The starting design is a 69-residue minibinder with three helices, directed against phosphoglycerate mutase (2,3-diphosphoglycerate-dependent) from Porphyromonadaceae. It has no reliably modelled position on the enzyme, so none of its contacts can be assigned. All structures described here are computed rather than measured, as is every verdict on whether a substitution strengthens binding, weakens it or leaves it alone.

Target sequence: MKVSLIRHTSVLLNGNEFCYGVTDVDVIPENFEREAQMAKREIIELSPDAVFTSPLQRAVRLASYCGYPQAQRDDRLKEMNFGDWEGKPWAEILTTEDIPNFFSYYINNPTPNGESLQDQLNRVQHFFEEKKRENYRHILLFCHGGVINCARTIVGQATIETAFASLPGFASHTLLEF

Starting design: QELRPDSEASLKELLRELFDVAHRVIEGPGDPFSEESDDPLVVEVRRLRDEMESYFGEQQVLFLISLMF

Predicted structure:
């Protein structure tokens, strides 16, 4: 099964200073059309059997612009839930955490009232296991950087440790074989 | 061994500088994390990343960048 994963367009500047995973931050209006056109050009020749999207508005807006306003929303495609960190400045989060062990700890341990990286990986894996059983040839997903890194881990392109040392570009297209 | 930042304020300032410079690149069409660009703002992002790596290690810094951007 081929899977095309599209990362949403750039978000509001204040969102970049603050932790936001499942927080429903909106796109940068000045950048949206340019970035969305880039994504659309990457996928214009595709004939996907089905289209899915994260329910978060930054992904839904891109799906609609690209010609898929009826993309099926799936909660498993959401970005990581950072729990109590959501809406806090990253500078504050990092000064209250043990930074030398920060990465290693949150692979398997959830943030307060949130997810671990492994929790996100598990729900993304559940989504792909289900879709693989449904005999699709090619599916198109509108989602997030964390979901794309999970997908790369699932197909064996990276480990969980190495996948999250990579940042997929805004409006980028990643093609994977499951 | 490398010297650590003296205080929380020093770490906050380094992170603030990284956010400020990366934001200026993101507001345009550029990639703030390009290794090949000679754009002065992208060069400054690389300098700040390298400084952070001297305190936190490469993998930790790349992980933080992945979460923040």
């Amino acid at each position: 099964m081929k899977v095309s994963l599209i990362r949403h367009t750039s978000v509001l500047l204040n969102g970049n200073e603050f932790c936001y995973g499942v927080t429903d931050v909106d796109v940068i209006p000045e950048n949206f059309e340019r970035e969305a056109q880039m994504a659309k050009r990457e996928i214009i020749e595709l004939s996907p059997d089905a289209v899915f999207t994260s329910p978060l508005q930054r992904a839904v807006r891109l799906a609609s612009y690209c010609g898929y306003p009826q993309a099926q929303r799936d909660d498993r495609l959401k970005e990581m839930n950072f729990g109590d960190w959501e809406g806090k400045p990253w500078a504050e989060i990092l000064t209250t955490e043990d930074i030398p062990n920060f990465f290693s700890y949150y692979i398997n341990n959830p943030t307060p009232n949130g997810e671990s990286l492994q929790d996100q990986l598990n729900r993304v894996q559940h989504f792909f296991e289900e879709k693989k059983r449904e005999n699709y040839r090619h599916i198109l997903l509108f989602c997030h950087g964390g979901v794309i890194n999970c997908a790369r881990t699932i197909v064996g392109q990276a480990t969980i440790e190495t996948a999250f040392a990579s940042l997929p570009g805004f409006a980028s297209h990643t093609l994977l074989e499951f | 061994q490398e010297l650590r930042p003296d205080s929380e304020a020093s770490l906050k300032e380094l992170l603030r500088e990284l956010f400020d410079v990366a934001h200026r690149v993101i507001e345009g069409p550029g990639d703030p994390f390009s290794e090949e660009s000679d754009d002065p703002l992208v060069v400054e992002v690389r300098r700040l990343r390298d400084e952070m790596e001297s305190y936190f290690g490469e993998q930790q810094v790349l992980f933080l960048i992945s979460l923040m951007f």

Each variant is made from, and compared with, the working design, meaning the best design up to that point. Substitutions always refer to the binder.

## Variant 1

With p.Phe56Ala + p.Leu64Phe, predicted affinity decreases. The pair removes an aromatic ring from helix 2 and adds one to helix 3. Neither the starting design nor this variant can be placed reliably, so contacts cannot explain the result.

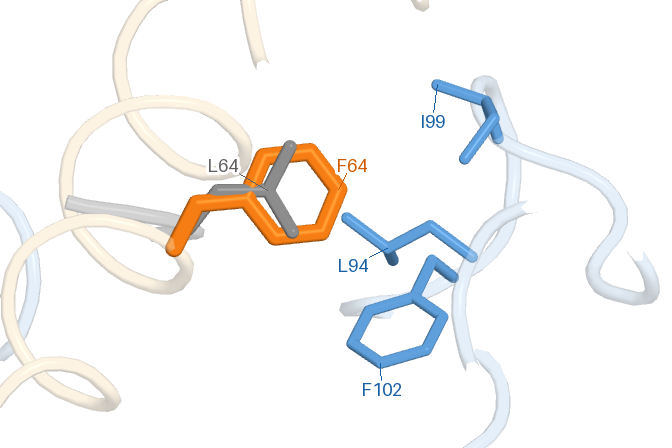
Close-up of p.Leu64Phe, with the old side chain in gray, the new one in orange and target Leu94, Ile99 and Phe102 in blue. Each close-up shows one of several predicted models, with close polar atoms joined by dashes; a bond that most other predictions lack is treated as absent in the text.

## Variant 2

The pair p.Glu8Arg + p.Phe56Glu lowers predicted affinity. It reverses a charge in helix 1 and replaces a hydrophobic ring in helix 2 with a carboxylate. The binding mode remains uncertain, and the two effects cannot be separated.

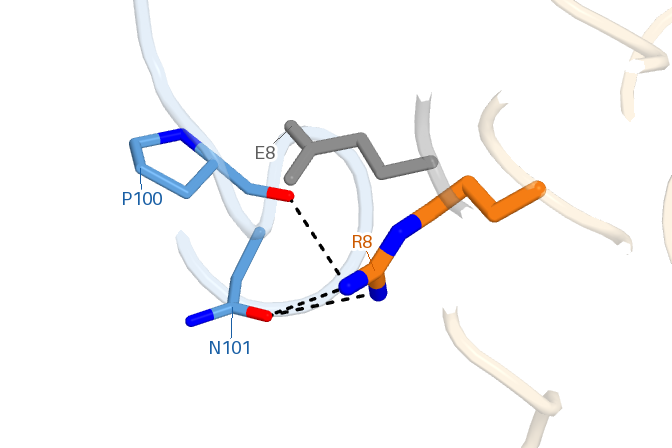
Close-up of p.Glu8Arg with target Pro100 and Asn101, the old binder superposed on the new pose.

## Variant 3

Predicted affinity decreases with p.Leu64Tyr + p.Phe69Asp. Both substitutions make the C-terminal region more polar, one in helix 3 and one at the last residue. Lost hydrophobic character may matter, but there is no dependable pose against which to check this.

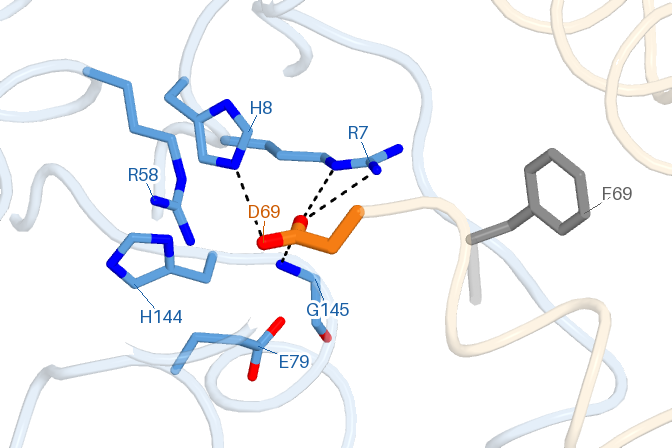
Close-up of p.Phe69Asp with target Arg7, His8, Arg58 and His144, the old binder superposed on the new pose.

## Variant 4

On its own, p.Gly28Ala decreases predicted affinity. Glycine at the end of helix 1 may allow a backbone turn that alanine disfavors, although neither complex is defined well enough to show it. The starting design remains the working design.

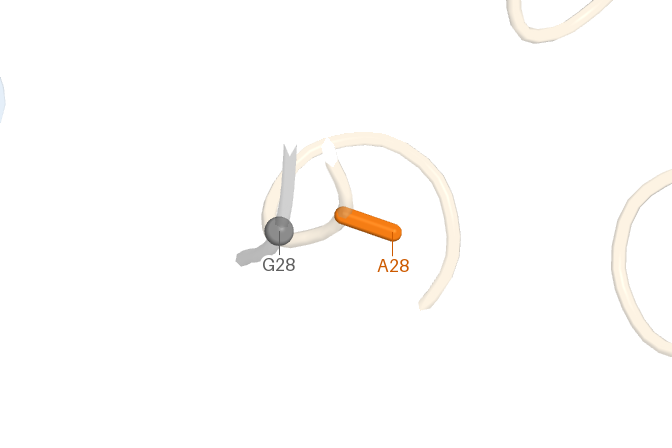
Close-up of p.Gly28Ala, the old binder superposed on the new pose, with no target residue near enough to draw.

## Variant 5

The substitution p.Leu62Arg brings a large increase in predicted affinity. The previously unplaced binder now adopts a defined pose, with Arg62 in helix 3 resting against target Ala165. Arginine can offer its aliphatic stem to a small nonpolar residue while keeping its charged tip in water. Removing a leucine may also leave the helix with fewer competing hydrophobic faces, though this is an inference. This variant becomes the working design.

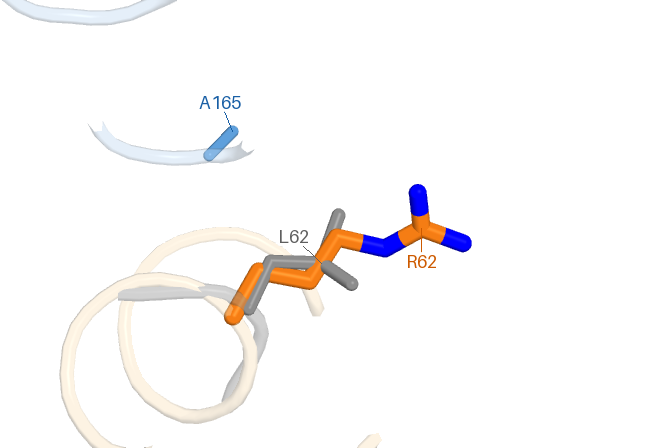
Close-up of p.Leu62Arg with target Ala165.

## Variant 6

With p.Pro29Gly, predicted affinity is essentially unchanged. Proline in the loop after helix 1 lies against target Arg34, which glycine only grazes. Binder Gln60 gains contact with target Pro100, while binder Phe19 loses target Leu13, Gly15 and Asn16. These changes may offset one another, and the variant is not adopted.

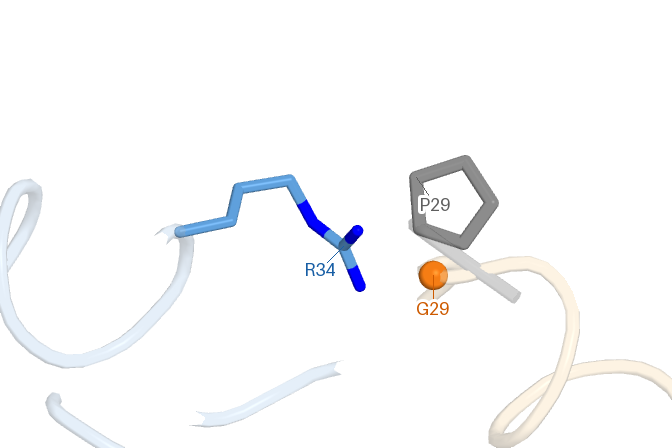
Close-up of p.Pro29Gly with target Arg34.

## Variant 7

Combining p.Arg62Gln + p.Phe69Val decreases predicted affinity sharply. In the working design, Arg62 meets target Ala165, and the backbone of Phe69 hydrogen bonds to target Arg7 and Tyr20. The variant has no reliable placement at all. The lost charge, the smaller terminal side chain or both could be responsible.

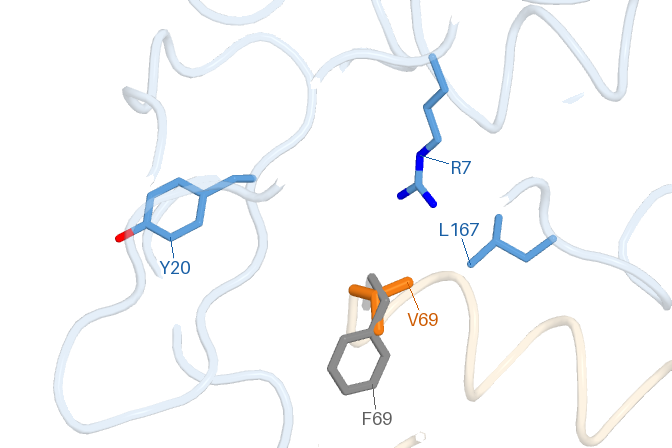
Close-up of p.Phe69Val with target Arg7, Tyr20 and Leu167.

## Variant 8

For p.Arg16Ala + p.Phe19Tyr + p.Phe69Tyr, the decrease in predicted affinity is large. Alanine forfeits the salt bridge from binder Arg16 to target Glu17. Binder Tyr19 hydrogen bonds to the backbone of target Gly15 but lacks phenylalanine's contacts with target Leu13 and Glu17. Binder Tyr69 keeps its backbone bond to target Arg7, loses that to Tyr20, and touches target Asn16 and Leu167. The new contacts apparently fail to repay the combined losses.

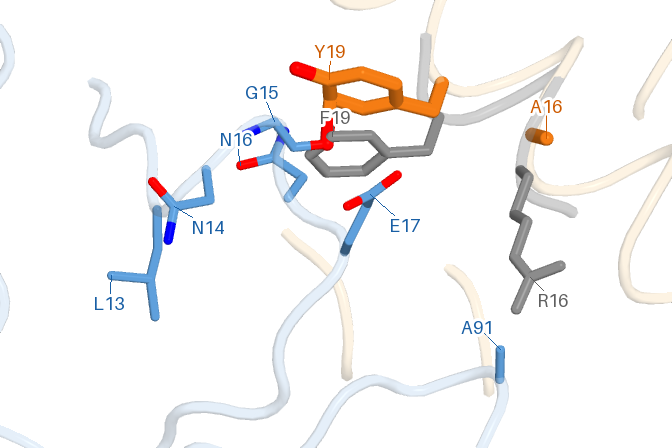
Close-up of p.Arg16Ala + p.Phe19Tyr with target Leu13 through Glu17 and Ala91.

## Variant 9

The set p.Arg16Gly + p.Glu27Gln + p.Arg62Gln lowers predicted affinity. The salt bridge to target Glu17 disappears, and glycine may also loosen helix 1. Binder position 27 stays at the fringe of target Asn31, and Gln62 still meets target Ala165, so a defined pose does not strictly require arginine there. Position 16 is a plausible cause but is not isolated.

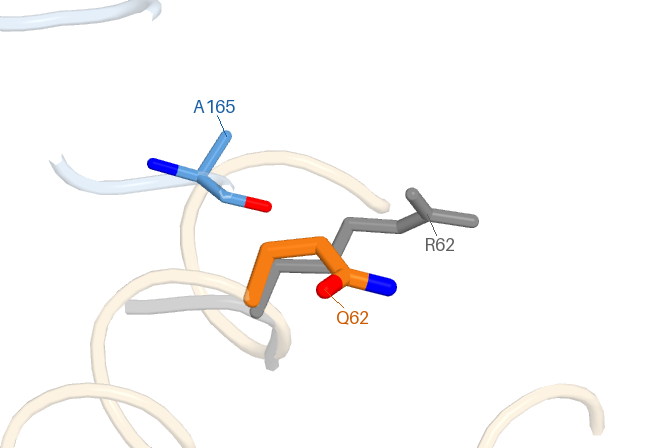
Close-up of p.Arg62Gln with target Ala165.

## Variant 10

With p.Asp6Ile + p.Asp20Arg + p.Pro29Gly, predicted affinity increases. The new residues make little contact themselves: Ile6 brushes target Thr96 where aspartate had no steady partner, Arg20 loses aspartate's marginal contact with target Gly15, and Gly29 skims target Asn31 and Arg34. Elsewhere, binder Leu11 gains target Thr95 and binder Leu15 gains target Ala91 and Leu94, although hydrogen bonds to target Arg34 and Tyr20 are lost.

Closer nonpolar packing along helix 1 may account for the increase. Since p.Pro29Gly alone is neutral, one or both aspartate replacements probably contribute. All three substitutions are carried forward.

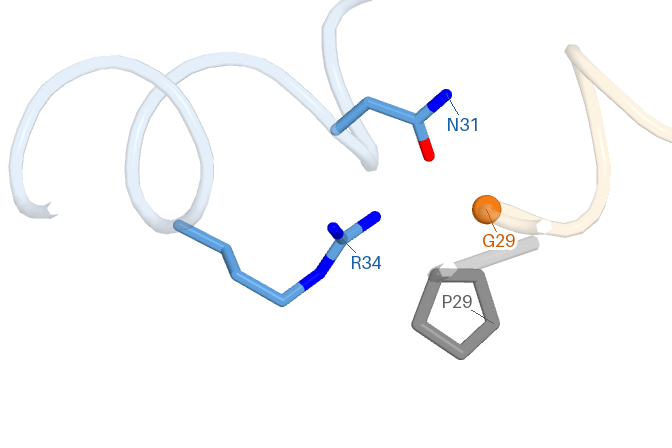
Close-up of p.Pro29Gly with target Asn31 and Arg34.

## Variant 11

Together, p.Leu15Ile + p.Ile26Tyr + p.Met68Val decrease predicted affinity. Binder Ile15 keeps target Ala91 and Leu94 and adds Trp90, which binder Val68 touches as methionine does. Binder Tyr26 retains target Phe170 and reaches Leu13, but loses the backbone hydrogen bond to target Asn31. Contacts are also gained elsewhere, including a salt bridge from binder Arg16 to target Glu92, so they explain the result poorly. The lower helix propensity of β-branched residues at positions 15 and 68 may contribute.

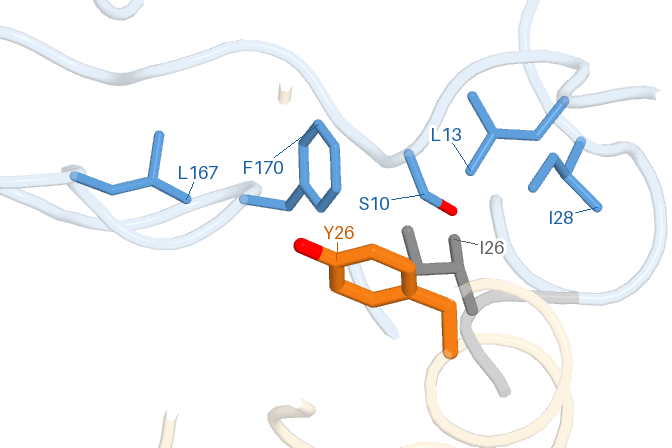
Close-up of p.Ile26Tyr with target Ser10, Leu13, Ile28, Leu167 and Phe170.

## Variant 12

The pair p.Phe63Tyr + p.Ile65Pro reduces predicted affinity. Binder Phe63 nestles among target Phe102, Phe103, Leu117 and Phe164. Tyrosine keeps Phe103 and Phe164, adds target Ala165 and hydrogen bonds to the backbone of target Glu161. Position 65 has only a glancing contact with target Leu167 in either form, but proline lacks the amide hydrogen that a helix needs. Distortion of helix 3 could explain the accompanying shift in pose.

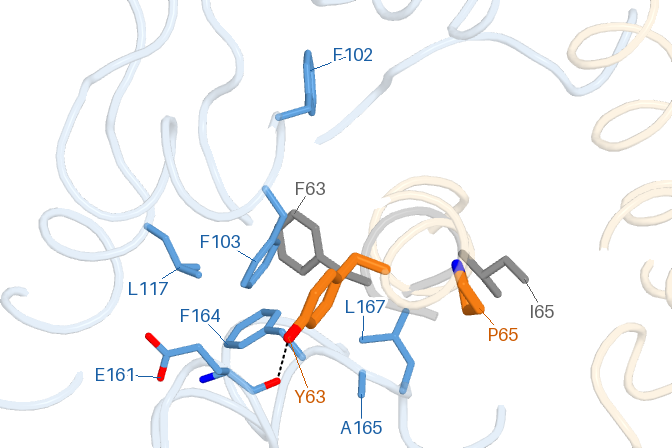
Close-up of p.Phe63Tyr + p.Ile65Pro with target Phe102, Phe103, Leu117, Glu161, Phe164 and Leu167.

## Variant 13

The single substitution p.Met68Leu decreases predicted affinity. Both side chains lie against target Trp90, but binder Ser66 loses its hydrogen bond to the backbone of target Phe164. Flexible, unbranched methionine may fit the indole ring in a way that leucine cannot without disturbing helix 3. That reading also fits the valine in variant 11.

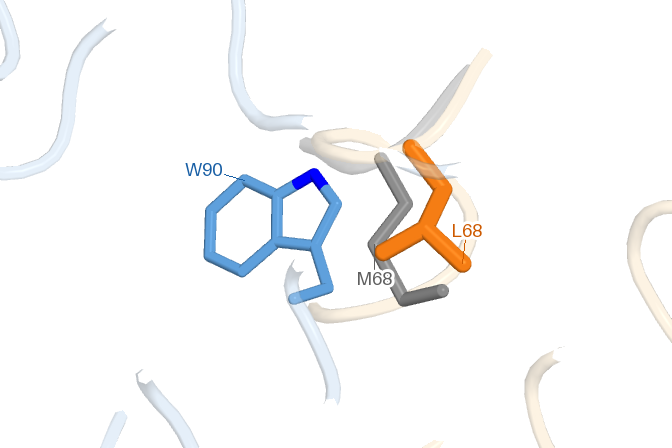
Close-up of p.Met68Leu with target Trp90.

## Variant 14

Introducing p.Glu8Gln + p.Phe19Thr increases predicted affinity. Binder Glu8 hydrogen bonds to the side chain and backbone of target Thr96, whereas Gln8 bonds to the backbones of both Leu94 and Thr96 and stays against Thr95. An amide can donate as well as accept hydrogen bonds, which may suit this target loop better than a carboxylate does.

The smaller Thr19 keeps target Glu17 but gives up Leu13 and Trp90. Binder His23 now meets target Glu17, and binder Arg16 loses its salt bridge, which therefore appears dispensable here. Neither substitution is isolated, and both enter the working design.

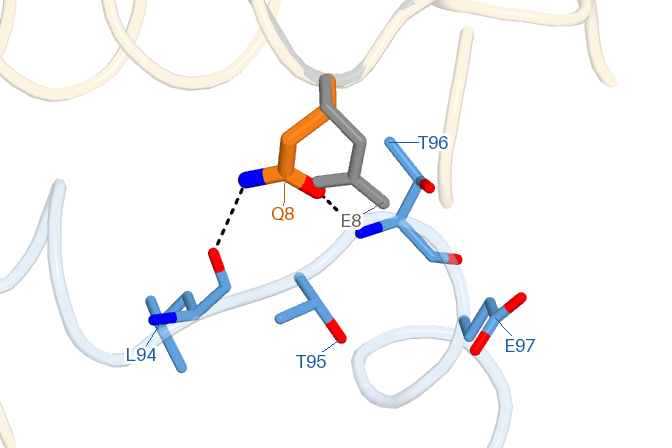
Close-up of p.Glu8Gln with target Leu94, Thr95, Thr96 and Glu97.

## Variant 15

With p.Leu15Ser + p.Arg20Gln, predicted affinity falls. Binder Leu15 spans target Ala91 and Leu94, while serine reaches only Ala91. Position 20 remains at the edge of target Glu17. Binder Gln8 also loses its bonds to the target backbone, which suggests that a sizeable nonpolar side chain at position 15 helps seat this part of helix 1.

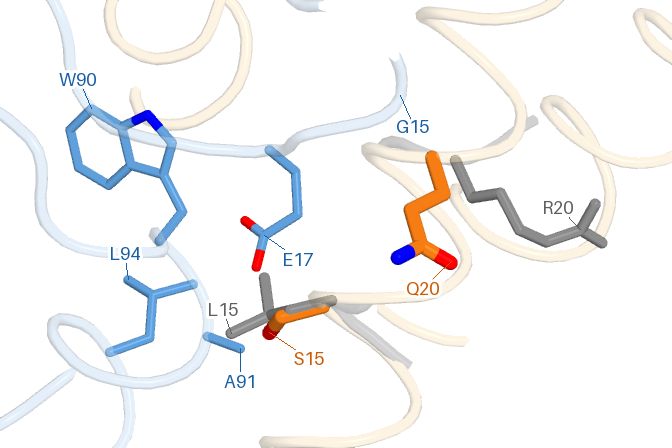
Close-up of p.Leu15Ser + p.Arg20Gln with target Gly15, Glu17, Trp90, Ala91 and Leu94.

## Variant 16

The combination p.Ile26Leu + p.Gln60Met decreases predicted affinity. Binder Leu26 still touches target Phe170, but its backbone hydrogen bond moves from target Asn31 to Arg34. Binder Met60 leans on target Phe102 and cannot reproduce glutamine's bonds to the backbone of target Pro100 and Phe103. The pose shifts, and binder Gln8 trades its backbone partners for other contacts. Lost polar anchoring is a reasonable explanation, though either substitution could drive the movement.

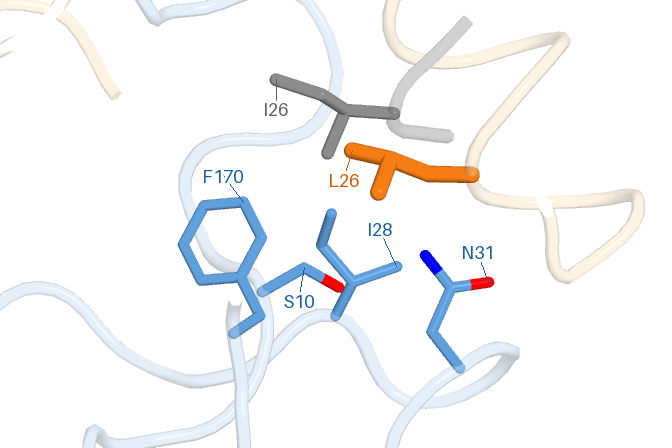
Close-up of p.Ile26Leu with target Ser10, Ile28, Asn31 and Phe170.

## Variant 17

With p.Gln59Arg + p.Ser66Leu + p.Met68Tyr, predicted affinity decreases steeply. Beforehand, binder Gln59 scarcely reaches target Glu161, Ser66 bonds to the backbone of target Phe164, and Met68 sits against target Trp90. Afterward, the binder cannot be positioned with confidence. Each new side chain is larger, and leucine lacks serine's hydroxyl, so crowding and a lost hydrogen bond are possible causes.

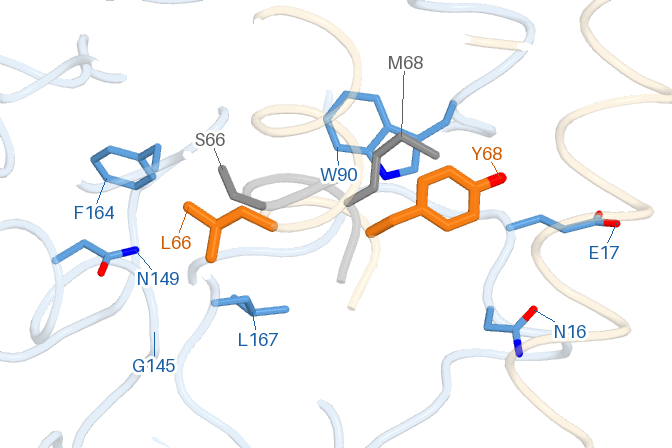
Close-up of p.Ser66Leu + p.Met68Tyr with target Asn16, Glu17, Trp90, Asn149, Phe164 and Leu167.

## Variant 18

Alone, p.Phe63Tyr leaves predicted affinity about the same. The ring keeps target Phe103 and Phe164 and exchanges Phe102 and Leu117 for Glu161 and Ala165. Binder Ser66 gains a bond to the backbone of target Ser166, while binder Gln60 loses its bonds to the target backbone. This tolerance points to proline as the likelier liability in variant 12, although the backgrounds differ. The working design keeps phenylalanine.

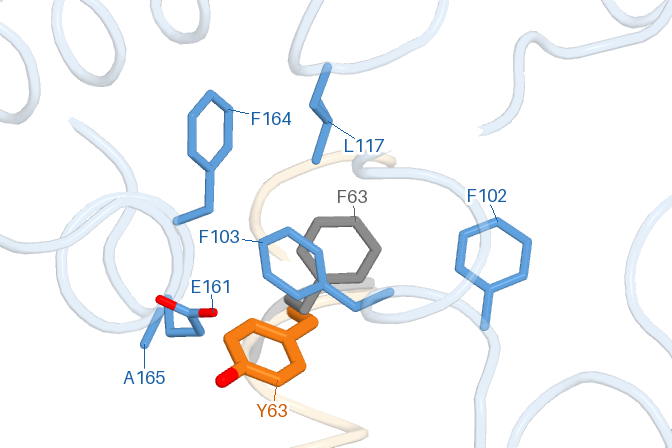
Close-up of p.Phe63Tyr with target Phe102, Phe103, Leu117, Glu161, Phe164 and Ala165.

## Final design and target preferences

The best design of the series is variant 14, which carries p.Asp6Ile + p.Glu8Gln + p.Phe19Thr + p.Asp20Arg + p.Pro29Gly + p.Leu62Arg. Its predicted affinity is far higher than that of the starting design, and its interface is modelled with confidence.

Final design: QELRPISQASLKELLRELTRVAHRVIEGGGDPFSEESDDPLVVEVRRLRDEMESYFGEQQVRFLISLMF

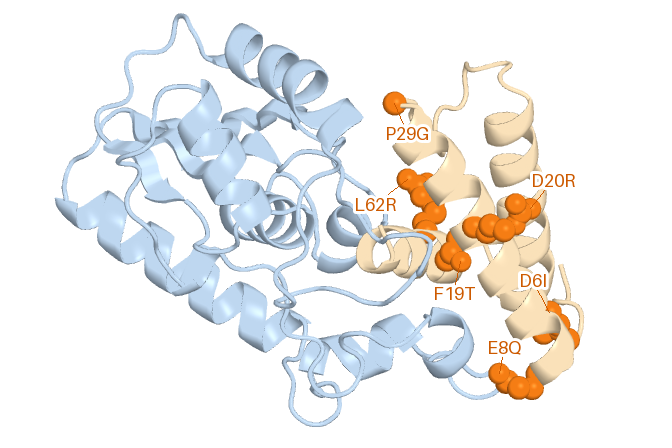
The whole final complex, with the target in pale blue, the binder in pale orange and side chains that differ from the start as orange spheres.

The predictions favor a binder that engages this target mainly through helices 1 and 3. In helix 3, they favor an aromatic ring at position 63 for the hydrophobic patch around target Phe103 and Phe164, methionine at 68 against target Trp90, and arginine at 62 beside target Ala165, the only gain traced to a single substitution. Binder Phe56 and Leu64 cover target Ile99, and binder Leu67 meets target Phe82. In helix 1, nonpolar Leu11 and Leu15 lie along the target stretch from Ala91 to Ile99, and Ile26 meets target Phe170.

Around this nonpolar core, the predictions favor neutral polar side chains that bond to the target backbone: glutamine at binder positions 8 and 60, and serine at 66. Threonine at 19 and replacement of the aspartates at 6 and 20 are supported only in combination with other substitutions. The predictions disfavor leucine at 68 and, on the less direct evidence of combined substitutions, proline or glycine within the contacting helices, a small polar residue at 15, added bulk at 66 and 68, and replacement of the terminal Phe69.